Biochemist: The target is the putative Se/S carrier protein-like domain-containing protein from Caloramator.

Target sequence: MEYIIVTFESTNFAIQAESVLKSRNLNIQIIPTPREITLSCGISILTQIENLNEIDELVKLGKIRIKEVYKYVKDEVKTLERLRP

Starting binder sequence: GKLEKLLKAIIEVGKEEFGEEKVEEIIEQVEGVKNEERKVQILLFNFLELFYDNGKEVYKFSEEITKKLGFNDKDLKKFLKKAVDRYLEFYQ

Modelled complex:
Amino acid sequence: MEYIIVTFESTNFAIQAESVLKSRNLNIQIIPTPREITLSCGISILTQIENLNEIDELVKLGKIRIKEVYKYVKDEVKTLERLRP
Amino acid sequence: GKLEKLLKAIIEVGKEEFGEEKVEEIIEQVEGVKNEERKVQILLFNFLELFYDNGKEVYKFSEEITKKLGFNDKDLKKFLKKAVDRYLEFYQ
């Protein structure tokens, strides 16, 4: 299963995004921001990659504000690939 | 409530390990966070990061927090263990 990690410029943006995404019944988790990701606040949102389109829509509508989105795959090797911007 | 007890224990252990000035810097990051569970998670992740970056065993931090909570709060112990396990899974 493929995941995305959504990062934020501030803790407040992350908490607001969590509230909005939960209100839309999206299955999300709060995680520590991976060490490889710099200049972001220390918490991020982990969710299924299938939720990316709805997240993009919420950003476009101004409902949430995010910094970056990474594709996250954890098999034998942890991989992060930036998808947004 | 129970999360308030956990919050206090995290702060006390943090002060014992890193001193009051460092802890106050971290507490400022959660100033205005109203959700208690998120506040506790953010503080916990910050202190686990400090333990990890200083070459300390991160499960020792959770053990010290458990001692401060006392022996009869299974729900808080489960919450703490889950948070530490999540930290180790994603932060390394």
């Amino acid at each position: 299963m493929e995941y995305i990690i959504v990062t934020f410029e501030s803790t407040n943006f992350a908490i607001q995004a969590e509230s909005v995404l939960k209100s839309r019944n999206l299955n999300i988790q709060i995680i520590p921001t991976p060490r490889e990701i710099t200049l972001s606040c220390g918490i991020s949102i982990l969710t299924q990659i299938e939720n990316l389109n709805e997240i993009d829509e919420l950003v476009k509508l101004g409902k949430i504000r995010i910094k970056e989105v990474y594709k996250y795959v954890k098999d034998e090797v942890k991989t992060l690939e930036r998808l947004r911007p | 409530g129970k999360l308030e007890k956990l919050l206090k224990a995290i702060i006390e252990v943090g002060k014992e390990e890193f001193g009051e000035e460092k802890v106050e810097e971290i507490i400022e990051q959660v100033e205005g966070v109203k959700n208690e569970e998120r506040k506790v998670q953010i503080l916990l992740f910050n202190f686990l990061e400090l333990f990890y970056d200083n070459g300390k065993e991160v499960y020792k931090f959770s053990e010290e927090i458990t001692k401060k909570l006392g022996f009869n709060d299974k729900d808080l112990k489960k919450f703490l263990k889950k948070a530490v396990d999540r930290y180790l899974e994603f932060y390394q």

Every structure and every outcome discussed here is computed by a structural model, plausible but not tested by measurement. The first mutant combines three binder swaps: Phe45→Leu and Asp53→Glu in helix 3, and Tyr91→Phe in helix 5. How does it compare with the parent sequence?

Structural biologist: It is predicted to weaken binding, so the parent sequence stays as it is. The model finds no trustworthy placement for either version on the target, which leaves no contacts to compare. The contacts therefore can't explain the drop, and none of the three swaps can be singled out.

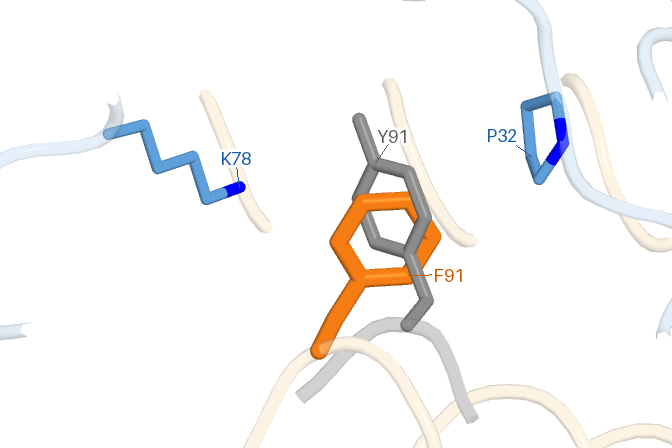
Close-up of the binder's Tyr91→Phe, old side chain gray and new one orange, with the old binder laid onto the new pose and target residues Pro32 and Lys78 in blue. Throughout, dashed lines are the polar contacts of just the one model drawn; a bond that most other predictions lack is treated as absent in the text.

Biochemist: Next, Tyr91→Phe appears again, this time with Arg38→Thr in helix 3.

Structural biologist: Predicted affinity increases, and both swaps carry forward. The binder now has a credible pose. Its Thr38 hydrogen-bonds to the target's Glu18 and lies against it, while its Phe91 rests on the target's Arg35. Threonine is small and polar, which probably suits a spot beside a charged residue. With no reliable earlier pose, though, we can't say what Arg38 or Tyr91 was doing, or divide the gain between the swaps.

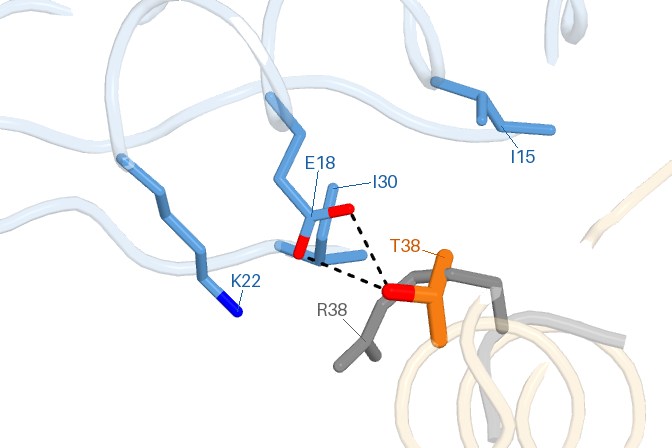
Close-up of the binder's Arg38→Thr, with target residues Ile15, Glu18, Lys22 and Ile30 drawn.

Biochemist: Now Val33→Leu, in a loop, together with Glu89→Met in helix 5.

Structural biologist: This pair is expected to hurt, and neither swap is kept. In the parent sequence, Val33 packs against the target's Ile15 and Glu89 lies along the target's Lys74. The mutant has no dependable pose, so both contacts drop out of view. Losing a negative charge beside a lysine may contribute, but the two swaps came together and the blame can't be assigned.

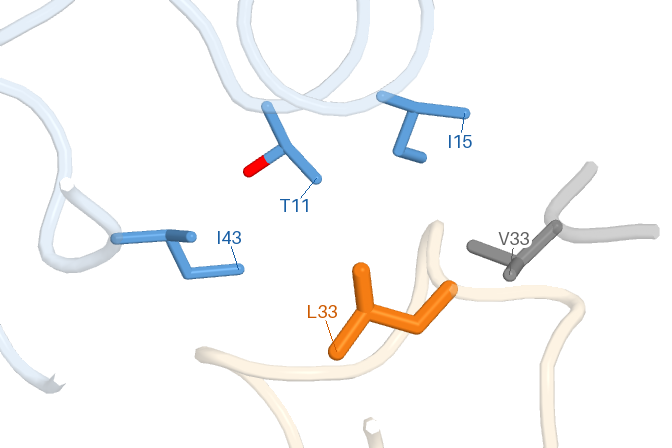
Close-up of the binder's Val33→Leu, with target residues Thr11, Ile15 and Ile43 drawn.

Biochemist: What happens with Asp53→Ser in helix 3 and Tyr87→Gln in helix 5?

Structural biologist: A large loss in predicted affinity; the parent sequence remains. Before the change, Asp53 forms a salt bridge with the target's Arg35, and Tyr87 packs on the target's Pro32. Afterwards the model can no longer place the binder with confidence. Serine has no charge to offer an arginine, and glutamine gives up an aromatic ring next to a proline. Either could plausibly matter, and the mutant doesn't separate them.

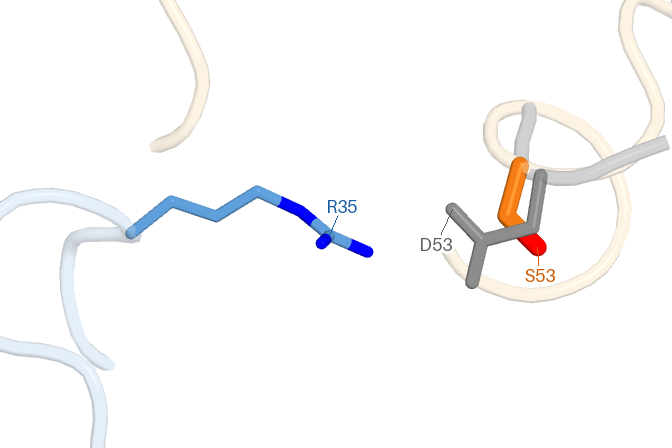
Close-up of the binder's Asp53→Ser, with the variant laid onto the earlier design's pose and target residue Arg35 drawn.

Biochemist: Two swaps in helix 3 follow: Asn46→Phe and Asp53→Glu.

Structural biologist: Together they are predicted to strengthen binding, and both join the parent sequence. Asn46 has no lasting contact with the target, whereas Phe46 packs on the target's Ile43. That is a sensible match, since a nonpolar ring replaces a polar side chain next to an isoleucine. The gain has costs: Glu53 doesn't hold the salt bridge to Arg35 that Asp53 made, and the binder's Ile42 loses its contact with the target's Ile15. The new Phe46 contact may outweigh these, though that remains an inference.

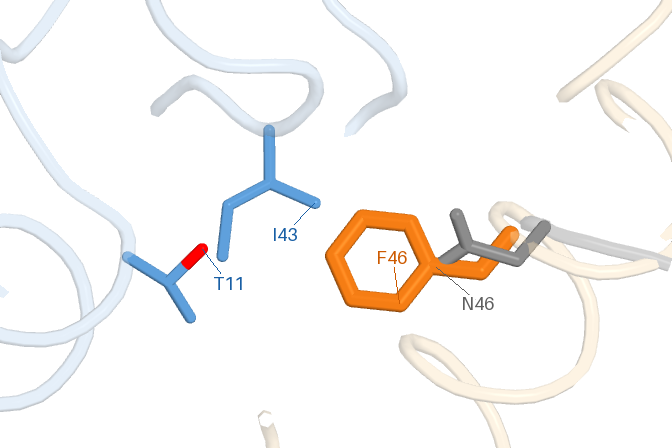
Close-up of the binder's Asn46→Phe, with target residues Thr11 and Ile43 drawn.

Biochemist: A single swap now, Phe90→His in helix 5.

Structural biologist: It is expected to hurt badly, so Phe90 stays. That phenylalanine sits among the target's Ile5, Ile31, Pro32, Pro34 and Tyr72, a largely nonpolar group. With His90, no convincing pose survives. Histidine is also aromatic but considerably more polar, so a likely reason is that it fits poorly in greasy surroundings.

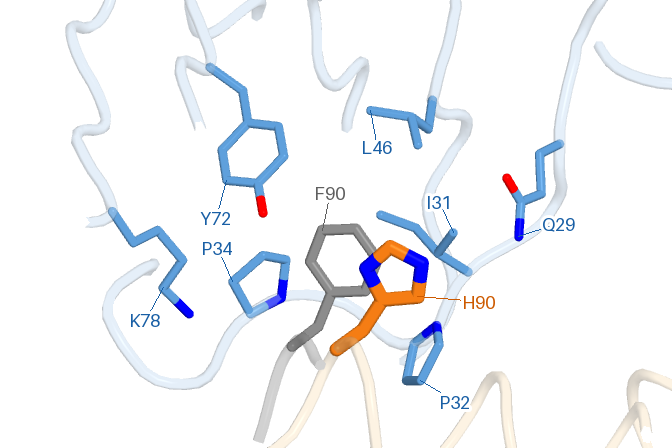
Close-up of the binder's Phe90→His, with target residues Gln29, Ile31, Pro32, Pro34, Leu46, Tyr72 and Lys78 drawn.

Biochemist: And Phe46→Pro, in the middle of helix 3?

Structural biologist: Predicted affinity decreases, and Phe46 is retained. The binder takes up a different pose, in which Pro46 touches the target's Pro32 instead of the Ile43 that Phe46 packs on. Proline disrupts helices, so a disturbed helix 3 is a reasonable suspect, along with the loss of the larger side chain.

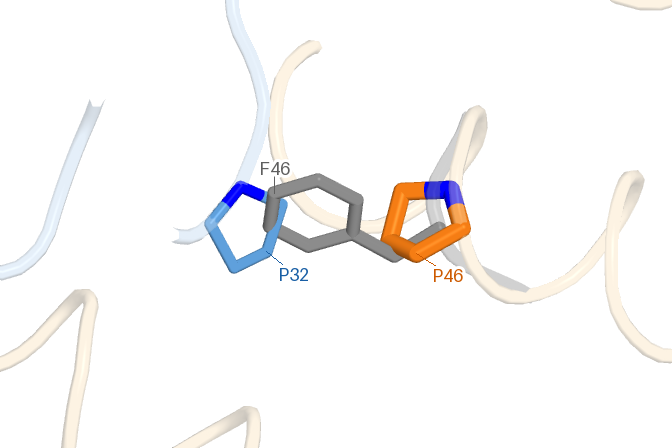
Close-up of the binder's Phe46→Pro, with the old binder laid onto the new pose and target residue Pro32 drawn.

Biochemist: Consider Tyr52→Leu, also in helix 3.

Structural biologist: This one is predicted to weaken binding, leaving the parent sequence unchanged. Tyr52 packs on the target's Arg35; Leu52 keeps no stable contact with the target. The pose shifts as well. Phe46 gains the target's Pro32 and Ile42 gains Ile30, but the binder's Thr38 loses its hydrogen bond to Glu18 and its Arg86 loses one to the backbone of Ile30. Leucine lacks the aromatic face that can rest against an arginine, which may be why the binder moves.

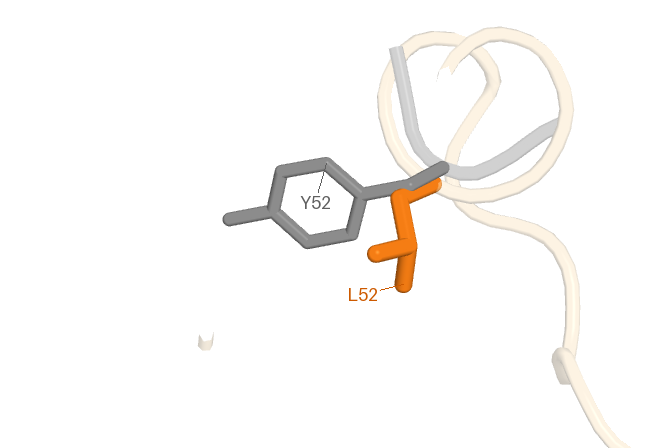
Close-up of the binder's Tyr52→Leu, with the old binder laid onto the new pose and no target residue close enough to be drawn.

Biochemist: Then Phe45→Gln, tried alone in helix 3.

Structural biologist: The prediction is a loss, so Phe45 remains. It packs across the target's Ile30, Ile31 and Pro32, while Gln45 reaches only Pro32. The pose shifts, and helix 5 suffers too: Arg86 loses its contacts with Ile30 and Ile31, and Tyr87 comes away from Pro32. A polar side chain is probably a poor partner for this nonpolar strand.

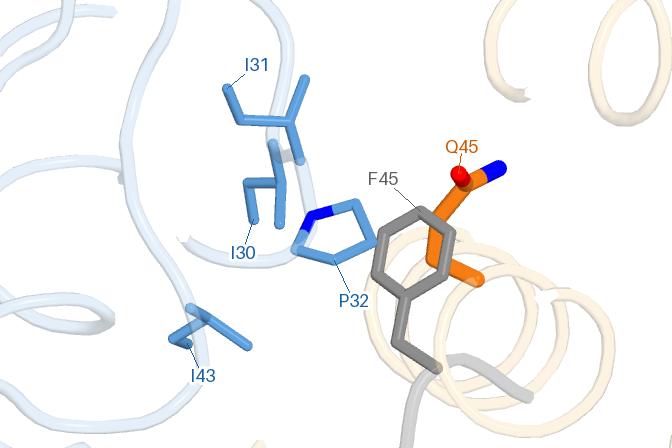
Close-up of the binder's Phe45→Gln, with target residues Ile30, Ile31, Pro32 and Ile43 drawn.

Biochemist: The next mutant pairs Glu49→Val in helix 3 with Phe90→Ser in helix 5.

Structural biologist: Predicted affinity falls sharply, and neither swap is adopted. In the parent sequence, Glu49 forms a salt bridge with the target's Arg35, and Phe90 fills the nonpolar area around Ile5, Ile31, Pro32, Pro34 and Tyr72. The model has no reliable pose for the mutant. Valine removes the charge and serine removes most of the nonpolar bulk, so both changes look unfavorable, but their shares can't be separated.

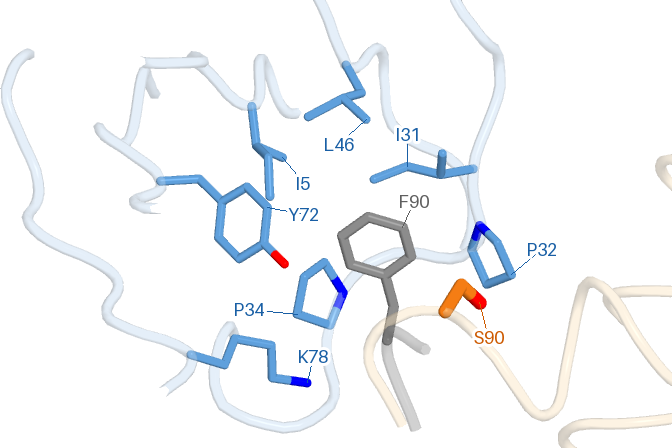
Close-up of the binder's Phe90→Ser, with target residues Ile5, Ile31, Pro32, Pro34, Leu46, Tyr72 and Lys78 drawn.

Biochemist: Position 90 again, by itself: Phe90→Ile.

Structural biologist: Here the swap is predicted to strengthen binding, and Ile90 enters the parent sequence. The pose shifts. Ile90 packs on the target's Leu46, and its backbone hydrogen-bonds to Tyr72, in place of the wider set of contacts Phe90 had. Elsewhere the binder's Gln29 gains contacts with the target's Thr11 and Cys41, while Phe45 and Arg86 lose theirs with Ile30. Isoleucine stays nonpolar, unlike histidine or serine, which probably explains why it is tolerated. Why it beats phenylalanine is less clear from the contacts.

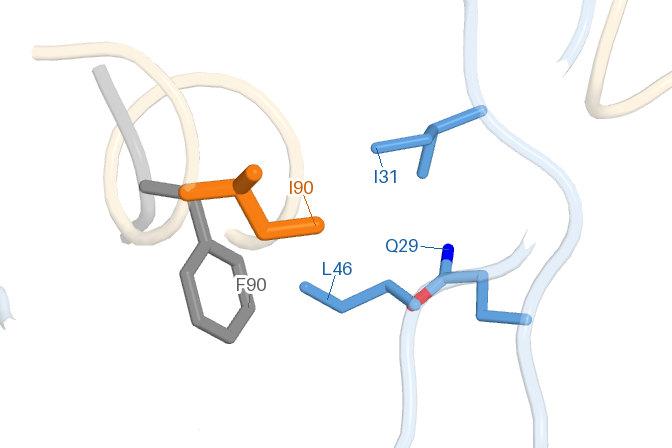
Close-up of the binder's Phe90→Ile, with the old binder laid onto the new pose and target residues Gln29, Ile31 and Leu46 drawn.

Biochemist: What do Glu49→Met in helix 3 and Arg86→Ile in helix 5 do together?

Structural biologist: They are expected to hurt, and the parent sequence keeps Glu49 and Arg86. Met49 still lies against the target's Arg35 and adds Pro32, but it can't form the salt bridge that Glu49 does. Ile86 loses Arg86's hydrogen bond to the target's Gln29 and finds no lasting contact. New touches by Phe46 on Cys41 and Glu53 on Arg35 don't rescue the prediction. Trading polar partnerships for nonpolar side chains is the likely problem, though which swap matters more is unknown.

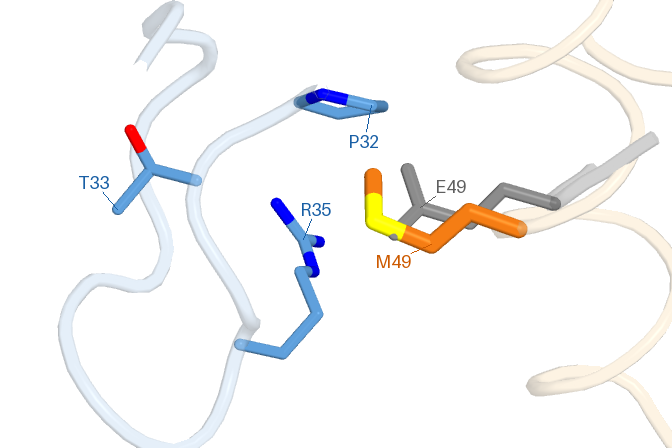
Close-up of the binder's Glu49→Met, with target residues Pro32, Thr33 and Arg35 drawn.

Biochemist: Two more helix 3 swaps: Ile42→Thr and Leu50→Phe.

Structural biologist: Predicted affinity is essentially unchanged, and neither swap is taken up. Ile42 packs on the target's Ile30, Ile31, Pro32 and Ile43; Thr42 keeps only Ile30. Position 50 has no steady target contact either way. Gln29 also loses its contacts with Thr11 and Cys41, while Glu53 gains one with Arg35. The narrower contact at position 42 would suggest a loss, so the contacts don't explain the even result.

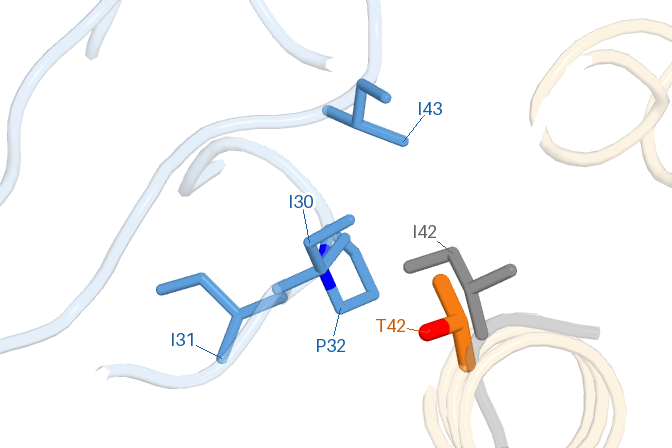
Close-up of the binder's Ile42→Thr, with target residues Ile30, Ile31, Pro32 and Ile43 drawn.

Biochemist: Phe45→Leu comes back, now as the only swap.

Structural biologist: It is predicted to weaken binding severely, so Phe45 stays in place. Phe45 packs on the target's Gln29, Ile31 and Pro32; with Leu45 the model loses confidence in any pose. Leucine is nonpolar too, so polarity can't be the reason. Its shorter reach may be, but the contacts don't establish that.

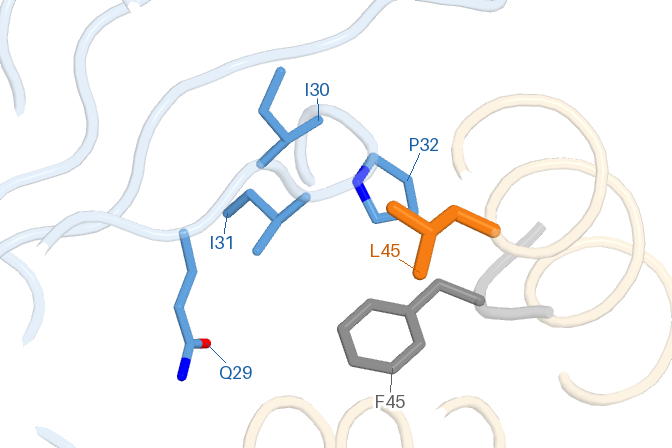
Close-up of the binder's Phe45→Leu, with target residues Gln29, Ile30, Ile31 and Pro32 drawn.

Biochemist: Now a triple mutant: Val33→Phe in the loop, with Glu36→Ile and Phe45→Met in helix 3.

Structural biologist: This combination is expected to help, and all three swaps carry forward. Val33 touches only the target's Ile15, whereas Phe33 spreads over Ile15, Glu18, Ile30 and Ile43. Met45 keeps Ile31 and Pro32 but gives up Gln29. Position 36 has no steady target contact before or after. The larger nonpolar surface at position 33 is a plausible source of the gain, although the mutant doesn't isolate it.

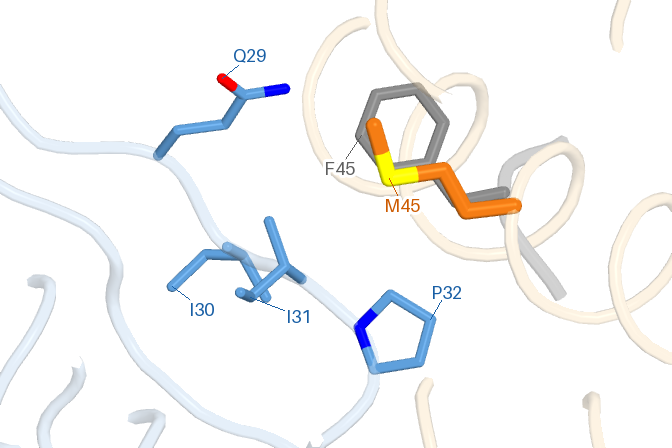
Close-up of the binder's Phe45→Met, with target residues Gln29, Ile30, Ile31 and Pro32 drawn.

Biochemist: Next, Lys2→Ser in helix 1 and Leu88→Arg in helix 5.

Structural biologist: Binding is predicted to strengthen, and both swaps are carried forward. The contacts offer no clear reason. Position 2 has no stable contact with the target in either version. Leu88 makes a backbone hydrogen bond to the target's Lys74, and Arg88 has only a marginal contact there. The benefit can't be traced to either swap.

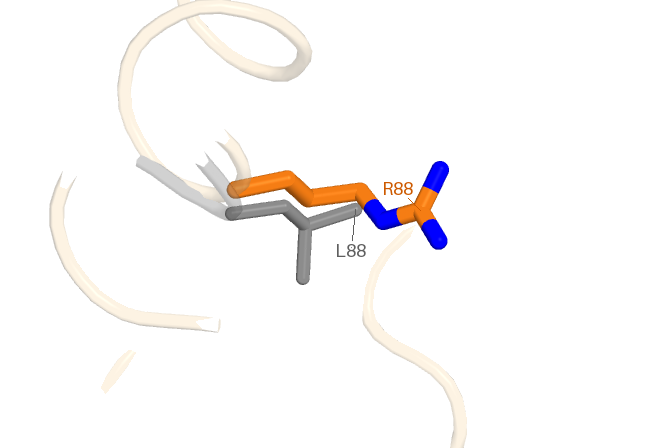
Close-up of the binder's Leu88→Arg, with no target residue close enough to be drawn.

Biochemist: How about Leu7→Lys, in helix 1?

Structural biologist: Predicted affinity drops, and Leu7 is kept. Neither side chain has a lasting contact with the target, so any effect must be indirect. The binder's Thr38 loses its hydrogen bond to Glu18 and its contact with Ile30, and Ile42 loses Ile31, while Gln29 gains a hydrogen bond to Thr11. Perhaps the added charge disturbs the binder's own packing, but the contacts can't confirm it.

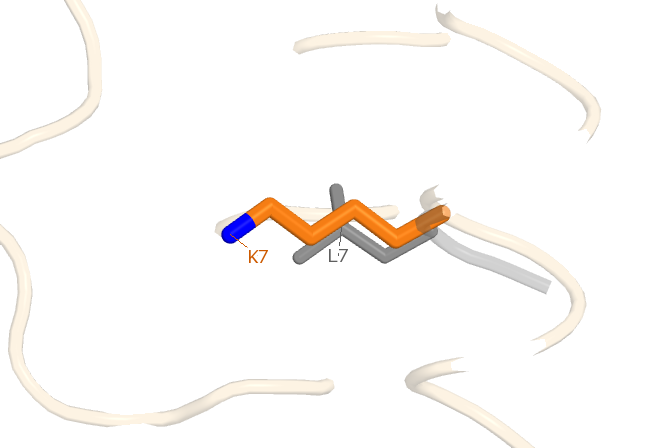
Close-up of the binder's Leu7→Lys, with no target residue close enough to be drawn.

Biochemist: Helix 3 again, with Ile42→Ala and Phe46→His together.

Structural biologist: The pair is predicted to weaken binding, so both original residues remain. Ala42 keeps the target's Ile30 but loses Ile31 and Pro32. His46 keeps Pro32 but loses Cys41 and Ile43. Met45 also shifts, trading Ile31 and Pro32 for Gln29. Less nonpolar surface facing the target is a fair explanation, shared between the swaps.

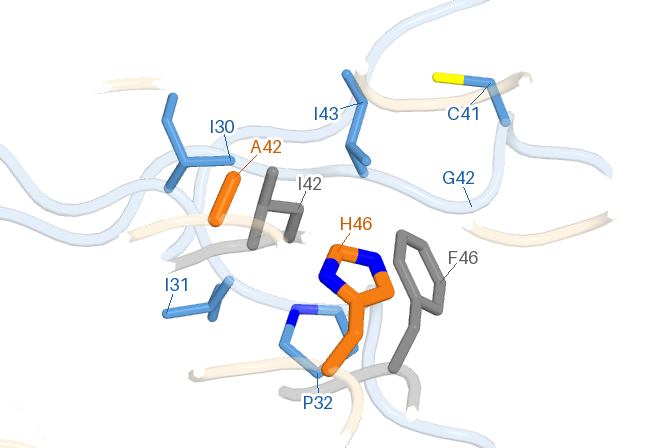
Close-up of the binder's Ile42→Ala and Phe46→His, with target residues Ile30, Ile31, Pro32, Cys41, Gly42 and Ile43 drawn.

Biochemist: And Phe33→Leu in the loop with Ile90→Val in helix 5?

Structural biologist: A large loss is predicted, and neither swap is kept. Leu33 only grazes the target's Ile15, Glu18 and Ile30, where Phe33 packs firmly on them and on Ile43. Val90 keeps the backbone hydrogen bond to Tyr72 but loses Leu46. Thr38 also loses its hydrogen bonds to Glu18 and Lys22. Both swaps shorten a nonpolar side chain, which probably costs contact, but their effects remain entangled.

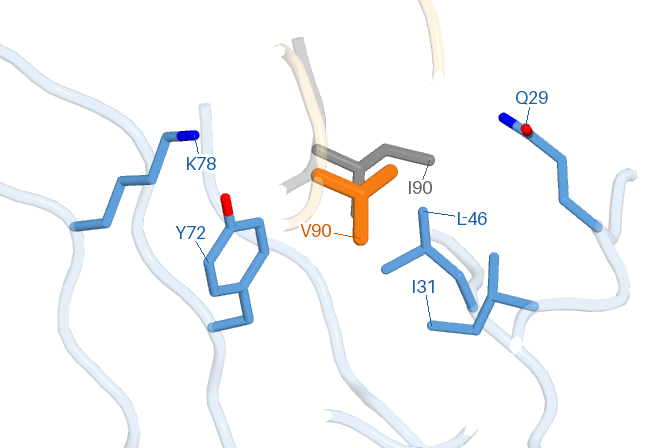
Close-up of the binder's Ile90→Val, with target residues Gln29, Ile31, Leu46, Tyr72 and Lys78 drawn.

Biochemist: Which sequence is the overall best, then?

Structural biologist: It is the parent sequence that gained Lys2→Ser and Leu88→Arg, with every earlier swap carried forward. Its predicted affinity is far better than the starting binder's, and its modelled interface is confident.

Final binder sequence: GSLEKLLKAIIEVGKEEFGEEKVEEIIEQVEGFKNIETKVQILLMFFLELFYENGKEVYKFSEEITKKLGFNDKDLKKFLKKAVDRYREIFQ

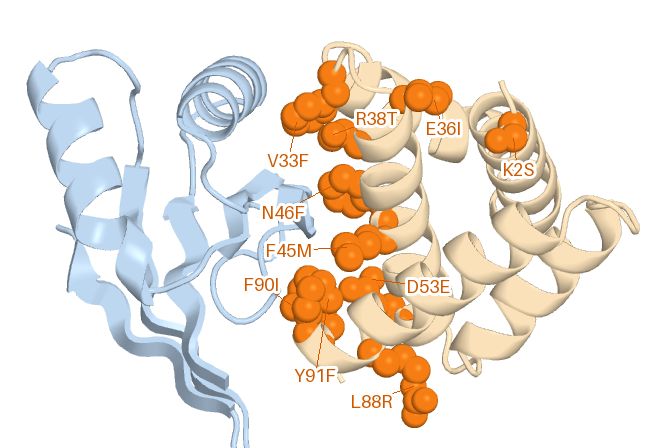
The whole final complex, with the target pale blue, the binder pale orange, and the side chains that differ from the start shown as orange spheres.

Biochemist: What does this target want from a binder?

Structural biologist: The predictions favor a nonpolar helix 3 face against the target's Ile30, Ile31, Pro32 and Ile43. Position 46 favors phenylalanine over proline, and probably over histidine. Position 45 seems to need a long nonpolar side chain: methionine works in a favorable combination, while glutamine and leucine each hurt alone. Position 42 is more forgiving, since threonine appears in a neutral pair, though alanine appears in a losing one. In the loop, Phe33 looks valuable beside Ile15 and Ile43, but its swaps always came with others.

Biochemist: And helix 5 and the charged positions?

Structural biologist: Position 90 favors a nonpolar residue, with isoleucine ahead of phenylalanine; histidine is a clear thing to avoid, and serine and valine are suspect. Phe91 packs on Ile31, Pro32 and Pro34 in the final model, though its own effect is never isolated. Around the target's Arg35, the predictions favor acidic residues at 49 and 53, and Tyr52 over leucine. Thr38, hydrogen-bonded to Glu18 and Lys22, and Arg86, hydrogen-bonded to Tyr3 and Gln29, look worth keeping, with less certainty because their swaps were paired. Finally, a position without target contact isn't automatically free to change: Leu7→Lys is expected to hurt all the same.